Variants of a minibinder against the transcriptional regulator YhcF

The target is YhcF, a GntR-family DNA-binding transcriptional regulator from Modestobacter.

Target sequence: MNEDAGPIFRQIAVQLEDAIVDGSLAEESQAPSSNELAAFHRINPATAAKGLNQLVSDGVLYKRRGVGMFVATGAREQLLKRRRSEFADQYLTPLLAEADKVGITVAEIATMLQERGGRS

Starting binder sequence: EEEEFDDEDDEELKEAARAVAAELEALGPEGVKNMSDEEFLERMRALHPRAYRRGFYAYIYKVYLRKHFQ

Predicted complex (target, then binder):
């Protein structure tokens, strides 16, 4: 869950990355402006800009002077690679820790995954 | 740098973004959940017609739909 896990500018950056990863925000399309984000979230424009500029620094967005910020070509693949490399730590490690607490074996987890994966 | 604003519509864009925020706040999670995707998109488009070109629409649609699936 994302229950205010950090500063709003970081949450904005993650939400934009999510949209790029799932294809909602296409590569080479224009990202929201800092003023749009600031008005929507009722925050200081500099705070919204900080989130956008983090993505520029990461190479996910790029600036066109006088126009705005755009999703870089290759950004989706870059973000997908990062998320795959982090997947086990973010999801499997906490799952195994909780299973150990309640006595669920790895074999039982595998069965649960097969049943759920076949329906989803 | 204020190059993010490229025309005289920046106040209109801010007003539109605020209107979207107010509408979502008024609807709440239940209001949005009970609305068809088509109705939701139509309401957002009416409030911020330039959202497609500025990515704002994709951001809002993704943020709210993602939260409703969790």
């Amino acid at each position: 869950m994302n229950e205010d896990a950090g500063p709003i500018f970081r949450q904005i950056a993650v939400q934009l990355e999510d949209a790029i990863v799932d294809g909602s925000l296409a590569e080479e399309s224009q990202a929201p402006s800092s003023n749009e984000l600031a008005a929507f979230h009722r925050i200081n424009p500099a705070t919204a800009a900080k989130g956008l500029n983090q993505l520029v620094s990461d190479g996910v967005l790029y600036k066109r002077r006088g126009v705005g910020m755009f999703v870089a070509t290759g950004a989706r693949e870059q973000l997908l690679k990062r998320r795959r490399s982090e997947f086990a730590d973010q999801y499997l490690t906490p799952l195994l820790a909780e299973a150990d607490k309640v006595g669920i074996t790895v074999a039982e987890i595998a069965t649960m995954l097969q049943e759920r994966g076949g329906r989803s | 740098e204020e190059e993010e604003f490229d025309d005289e519509d920046d106040e209109e864009l801010k007003e539109a973004a605020r209107a979207v925020a107010a509408e979502l706040e008024a609807l709440g999670p239940e209001g949005v959940k009970n609305m068809s995707d088509e109705e939701f998109l139509e309401r957002m488009r009416a409030l911020h017609p330039r959202a497609y070109r500025r990515g704002f629409y994709a951001y809002i649609y993704k943020v709210y739909l993602r939260k409703h699936f969790q």

All structures and outcomes are computational predictions, and none has been confirmed by experiment.

In trial 1, Arg54Glu + Phe56Tyr is predicted to make the complex form less readily. In the starting binder's helix 4, Arg54 forms a salt bridge with target Glu36, and Phe56 rests against target Pro32, Glu36 and Phe40. The variant cannot be placed reliably. Charge repulsion and an added hydroxyl are both plausible causes, and the starting design remains the incumbent.

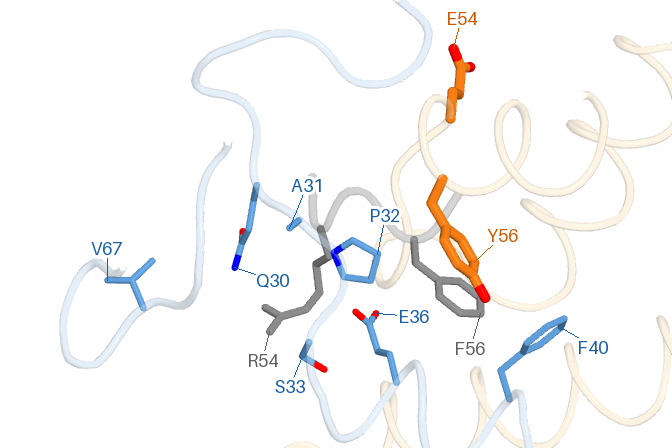
Arg54Glu + Phe56Tyr is overlaid on the earlier pose near target Pro32, Glu36 and Phe40, with old side chains gray, new ones orange and target residues blue. Here and below, any dashes link polar atoms that lie close in one sampled model; the discussion ignores those that don't recur across predictions.

In trial 2, Tyr59Met is expected to leave the binder less able to bind. Binder Tyr59, in helix 4, hydrogen-bonds to target Gln15 and His41 while lying against target Leu16, Pro32 and Leu37. Methionine is hydrophobic but lacks the ring and hydroxyl that seem to suit this partly polar pocket. No dependable binding mode emerges, and tyrosine stays.

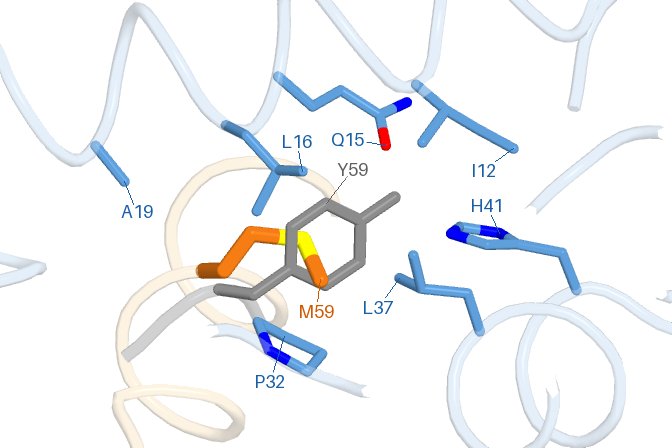
Tyr59Met is shown among target Gln15, Leu16, Pro32, Leu37 and His41.

In trial 3, Lys14Ala + Ile60Val is computed to be affinity-enhancing and becomes the incumbent. In binder helix 1, Lys14 lies against target Asn35, whereas alanine only grazes Asn35 and Ala39. In helix 4, Val60 keeps isoleucine's contact with target Phe40, while binder Tyr64 loses its own. Smaller side chains may ease the fit, but the contacts do not explain the gain.

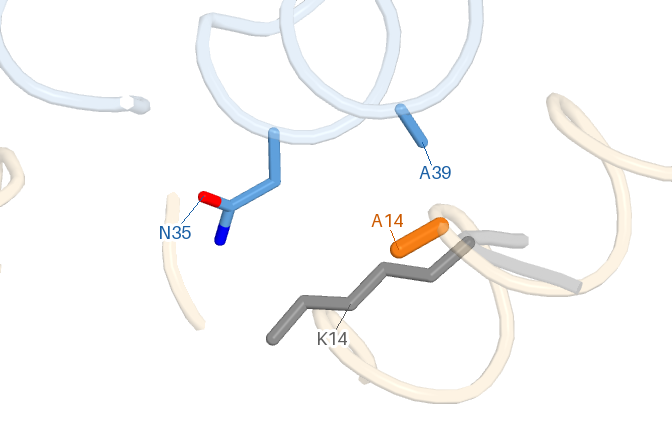
Lys14Ala is shown beside target Asn35 and Ala39.

In trial 4, Arg18Pro + His48Gly greatly weakens predicted binding and is discarded. Binder Arg18 touches target Ala39 from helix 1, while binder His48 occupies a loop without lasting target contact. The variant's placement is uncertain. Proline may break the helix and glycine may loosen the loop, but their effects cannot be separated.

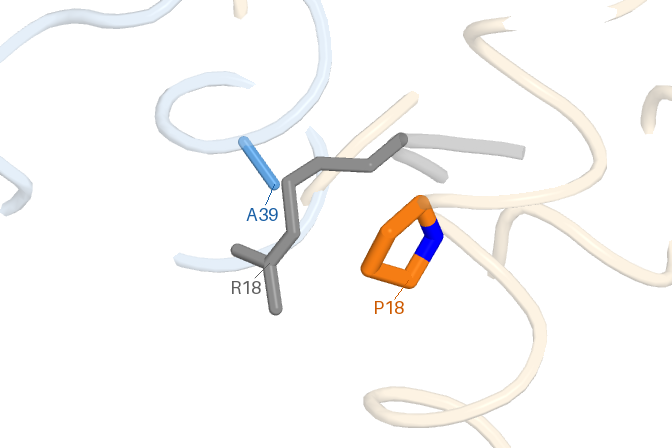
Arg18Pro is overlaid on the earlier pose beside target Ala39.

In trial 5, with Ala17Ser + His48Arg, the complex is expected to form far less readily. Binder Ala17, in helix 1, sits against target Glu36, Ala39 and Phe40, where a hydroxyl could be costly to bury. Alternatively, binder His48, replaced in trial 4 too, may support the fold. The variant has no trustworthy pose, and neither mutation is kept.

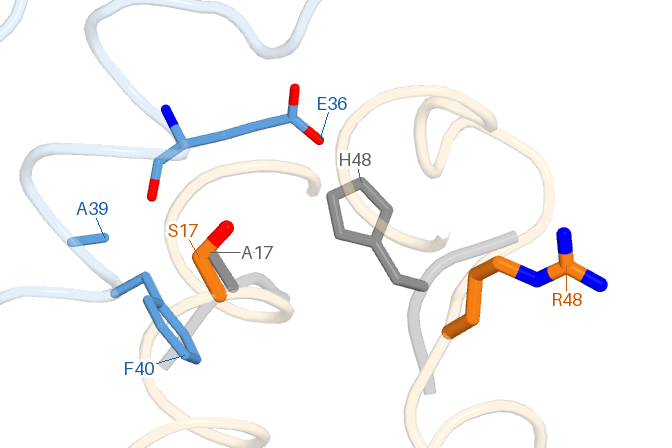
Ala17Ser + His48Arg is shown with target Glu36, Ala39 and Phe40.

In trial 6, Arg54Pro + Val60Met is predicted to leave the binder less able to bind. Binder Arg54 has no persistent target contact in this incumbent, so proline may act by distorting helix 4. Methionine could also fit less neatly than binder Val60 against target Phe40. No reliable pose is available to check either idea, and the incumbent stands.

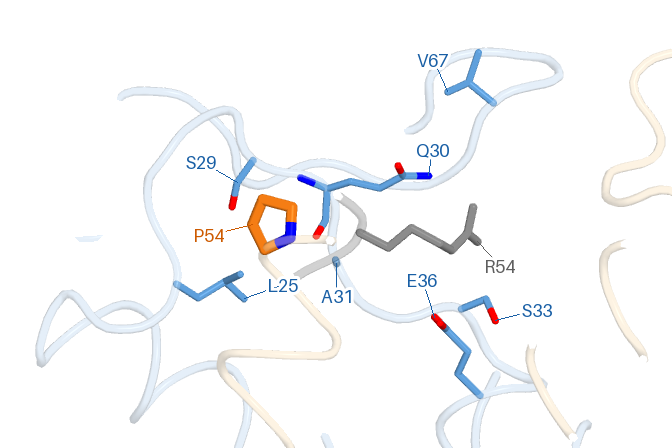
Arg54Pro is overlaid on the earlier pose near target Gln30, Ala31 and Glu36.

In trial 7, Arg54Asn + Phe56Arg is modelled as strongly affinity-lowering and is rejected. Arginine brings a charge to the place where the ring of binder Phe56 meets target Pro32, Glu36 and Phe40. Lost nonpolar packing is a likely cause, although the variant cannot be positioned with confidence and the asparagine may contribute.

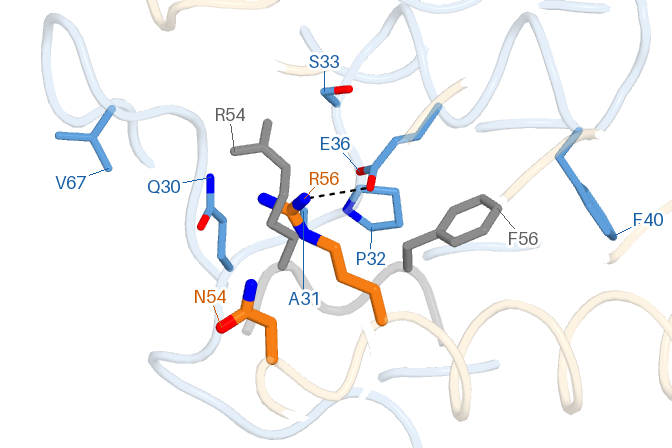
Arg54Asn + Phe56Arg is shown near target Gln30, Pro32, Glu36 and Phe40.

In trial 8, Asp37Arg greatly strengthens predicted binding and is carried forward. The aspartate, in binder helix 3, makes no stable target contact, whereas arginine hydrogen-bonds to target Ser24. Binder Arg53 also gains a hydrogen bond to the backbone of target Ala31 and packing against target Glu36. Binder Ala21 and Tyr59 stop packing against target Phe40 and His41, respectively. The benefit may come from longer reach, or from removing a negative charge near a surface bearing target Asp18 and Asp22.

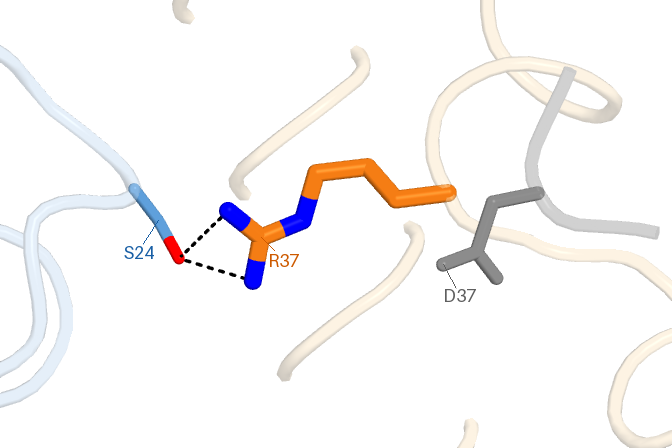
Asp37Arg is shown beside target Ser24, with the old binder overlaid on the new pose.

In trial 9, with Arg66Lys, the complex is predicted to form about as readily. Either side chain reaches from binder helix 4 to form a salt bridge with target Asp18, suggesting that a positive charge suffices. Binder Arg53 loses its hydrogen bond to target Ala31 at no evident cost. The incumbent retains Arg66.

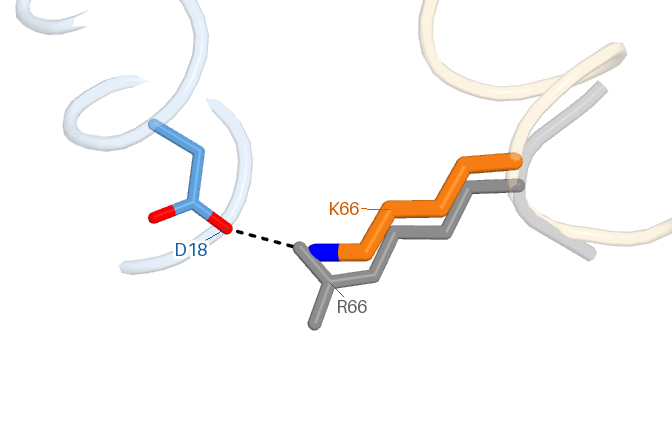
Arg66Lys is shown beside target Asp18.

In trial 10, Phe56Tyr is expected to leave the binder much less able to bind. Tyrosine still meets target Pro32 and Glu36 but loses target Phe40, which now touches binder Tyr59 and Val63 and parts from binder Val20. Binder Arg18 and Arg53 also lose packing against target Ala39 and Glu36, respectively. This isolated mutation suggests that the site accommodates an extra hydroxyl poorly, and phenylalanine stays.

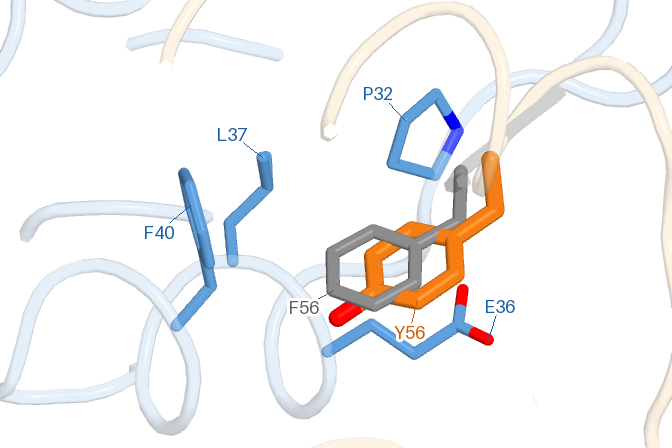
Phe56Tyr is shown among target Pro32, Glu36, Leu37 and Phe40.

In trial 11, Leu24Lys + Val63Ala is computed to be sharply affinity-lowering and is dropped. Binder Leu24, in helix 1, leans on target Phe40, a contact that lysine fails to hold. In helix 4, Ala63 still meets target Gln15, as valine does. The binder shifts, bringing its Tyr64 against target Phe40. Losing leucine's hydrophobic contact is the more visible explanation, though neither mutation is tested alone.

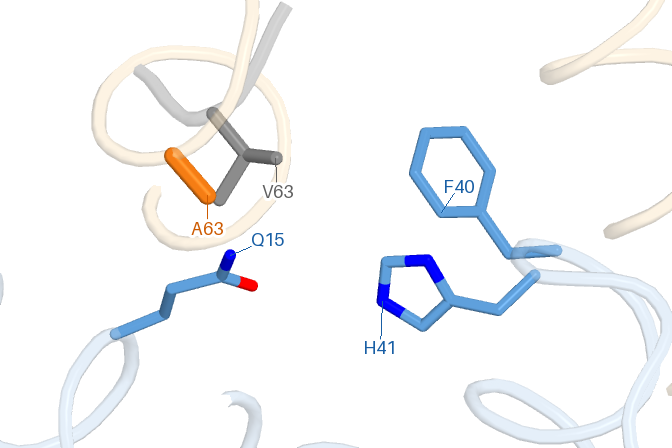
Val63Ala is shown near target Gln15, Phe40 and His41.

In trial 12, Phe5Tyr + Leu13Ala weakens modelled binding and is not retained. Binder loop residue 5 leaves target Val67 for target Lys63 and Arg65, and forms a backbone hydrogen bond with target Gly68. In helix 1, Ala13 keeps leucine's contact with target Glu36 and adds Asn35, while binder Asp6 gains a hydrogen bond to target Ser34. However, binder Ala17 and Arg18 separate from target Glu36 and Ala39, respectively, so the new contacts may come at the expense of helix 1 packing.

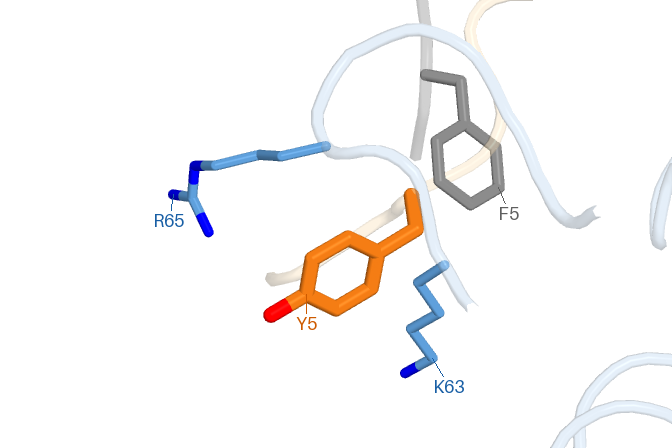
Phe5Tyr is shown near target Lys63 and Arg65, with the old binder overlaid on the new pose.

In trial 13, with Asp10Gly + Arg18Ser, the complex is expected to form about as readily, and the incumbent is unchanged. In binder helix 1, Asp10 hydrogen-bonds to target Asn35 and Arg18 rests on target Ala39. Their smaller replacements merely brush these partners, which suggests that both contacts are dispensable.

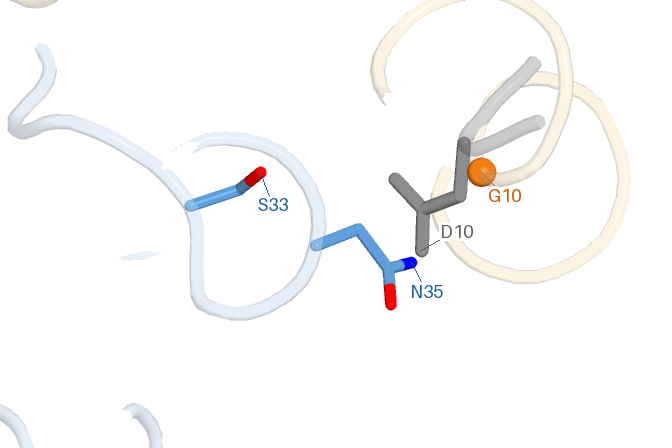
Asp10Gly is shown beside target Ser33 and Asn35.

In trial 14, Arg53His + Tyr59Asn is predicted to leave the binder far less able to bind. From its loop, binder Arg53 touches target Gln30, hydrogen-bonds to the Ala31 backbone and forms a salt bridge with Glu36. Histidine is shorter and mostly neutral, and asparagine probably cannot fill the pocket that binder Tyr59 occupies. Either loss could matter. The variant lacks a credible pose and is set aside.

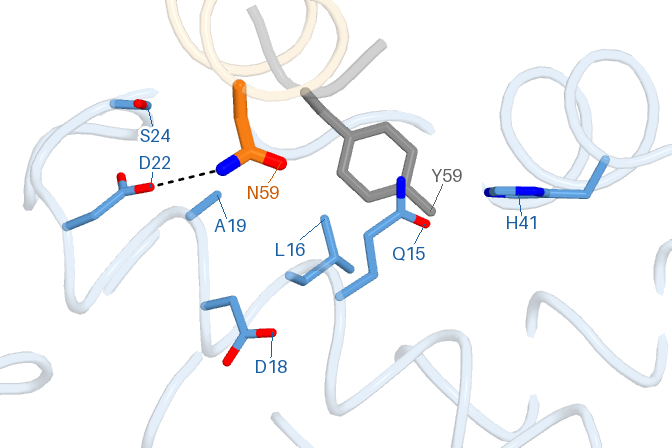
Tyr59Asn is shown near target Gln15, Leu16, Ala19 and His41.

In trial 15, Phe5Tyr + Phe56Tyr is modelled as strongly affinity-lowering and is rejected. Binder residue 5 moves from target Val67 to Arg65. Binder Tyr56 keeps phenylalanine's partners and even hydrogen-bonds to the backbone of target Glu36. Yet target Phe40 again exchanges binder Val20 for Tyr59 and Val63, and binder Arg18 and Arg53 lose packing against target Ala39 and Gln30, respectively. The new bond apparently cannot offset this rearrangement.

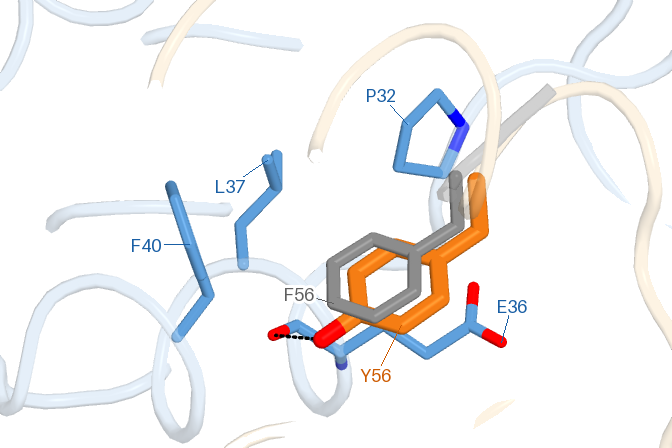
Phe56Tyr is shown with target Pro32, Glu36, Leu37 and Phe40.

In trial 16, Arg37Leu + Lys62Phe strengthens predicted binding and becomes the incumbent. Binder Leu37 nestles against target Ser24 in place of arginine's hydrogen bond. In helix 4, Phe62 covers target Asp18, Ala19 and Asp22 as lysine does, but without the salt bridge to Asp22. Nonpolar packing may outweigh the lost polar bonds, although neither mutation can be credited alone. The result also suggests that the gain in trial 8 owes more to replacing aspartate than to arginine specifically.

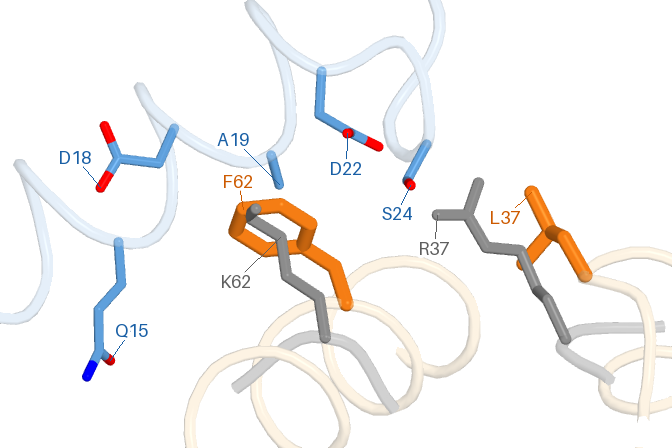
Arg37Leu + Lys62Phe is shown near target Asp18, Ala19, Asp22 and Ser24.

In trial 17, with Arg18Phe + Phe56Tyr, the complex is predicted to form far less readily, and the incumbent stands. Binder Phe18 still touches target Ala39, and binder Tyr56 still meets target Pro32, Glu36 and Phe40. The binder nevertheless moves, and target Phe40 loses binder Leu24 while gaining Tyr59 and Val63. The resemblance to trial 10 points to the tyrosine without excluding a role for Phe18.

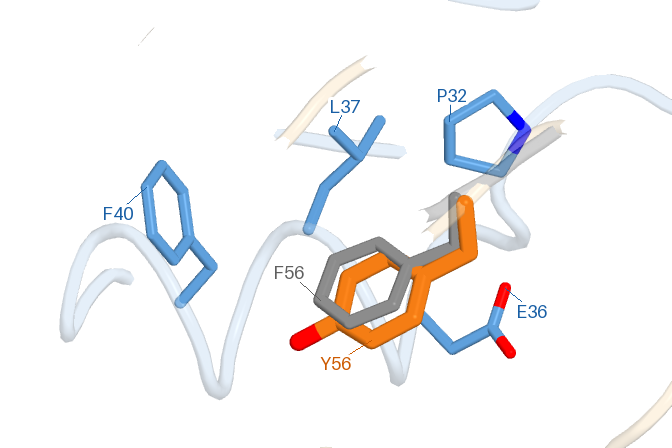
Phe56Tyr is shown against target Pro32, Glu36, Leu37 and Phe40.

The best design overall comes from trial 16 and differs from the start by Lys14Ala + Asp37Leu + Ile60Val + Lys62Phe. Its interface is modelled with confidence, and its predicted binding is far better than that of the starting design.

Final binder sequence: EEEEFDDEDDEELAEAARAVAAELEALGPEGVKNMSLEEFLERMRALHPRAYRRGFYAYVYFVYLRKHFQ

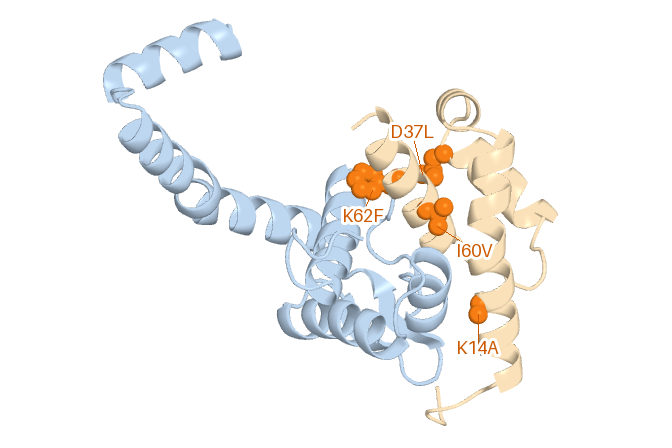
The whole final complex is shown with the target pale blue, the binder pale orange and side chains that differ from the start as orange spheres.

Against this target, the predictions favor an interface centered on binder helix 4. Position 56 is best served by phenylalanine against target Pro32, Glu36 and Phe40. Position 59 suits tyrosine, which combines nonpolar packing with hydrogen bonds to target Gln15 and His41. Binder Val20, Leu24 and Val60 give target Phe40 hydrophobic surroundings, with a small Ala17 nearby. The favored designs pair binder Arg53 with target Glu36, and arginine or lysine at binder position 66 with target Asp18. Binder Leu37 and Phe62 are favored together beside target Ala19, Asp22 and Ser24, while binder positions 10 and 18 tolerate smaller residues.

The predictions most directly disfavor tyrosine at binder position 56, methionine at 59 and aspartate at 37. On the weaker evidence of paired mutations, they also disfavor proline in the interface helices, charge at binder positions 24 or 56, and replacement of binder His48.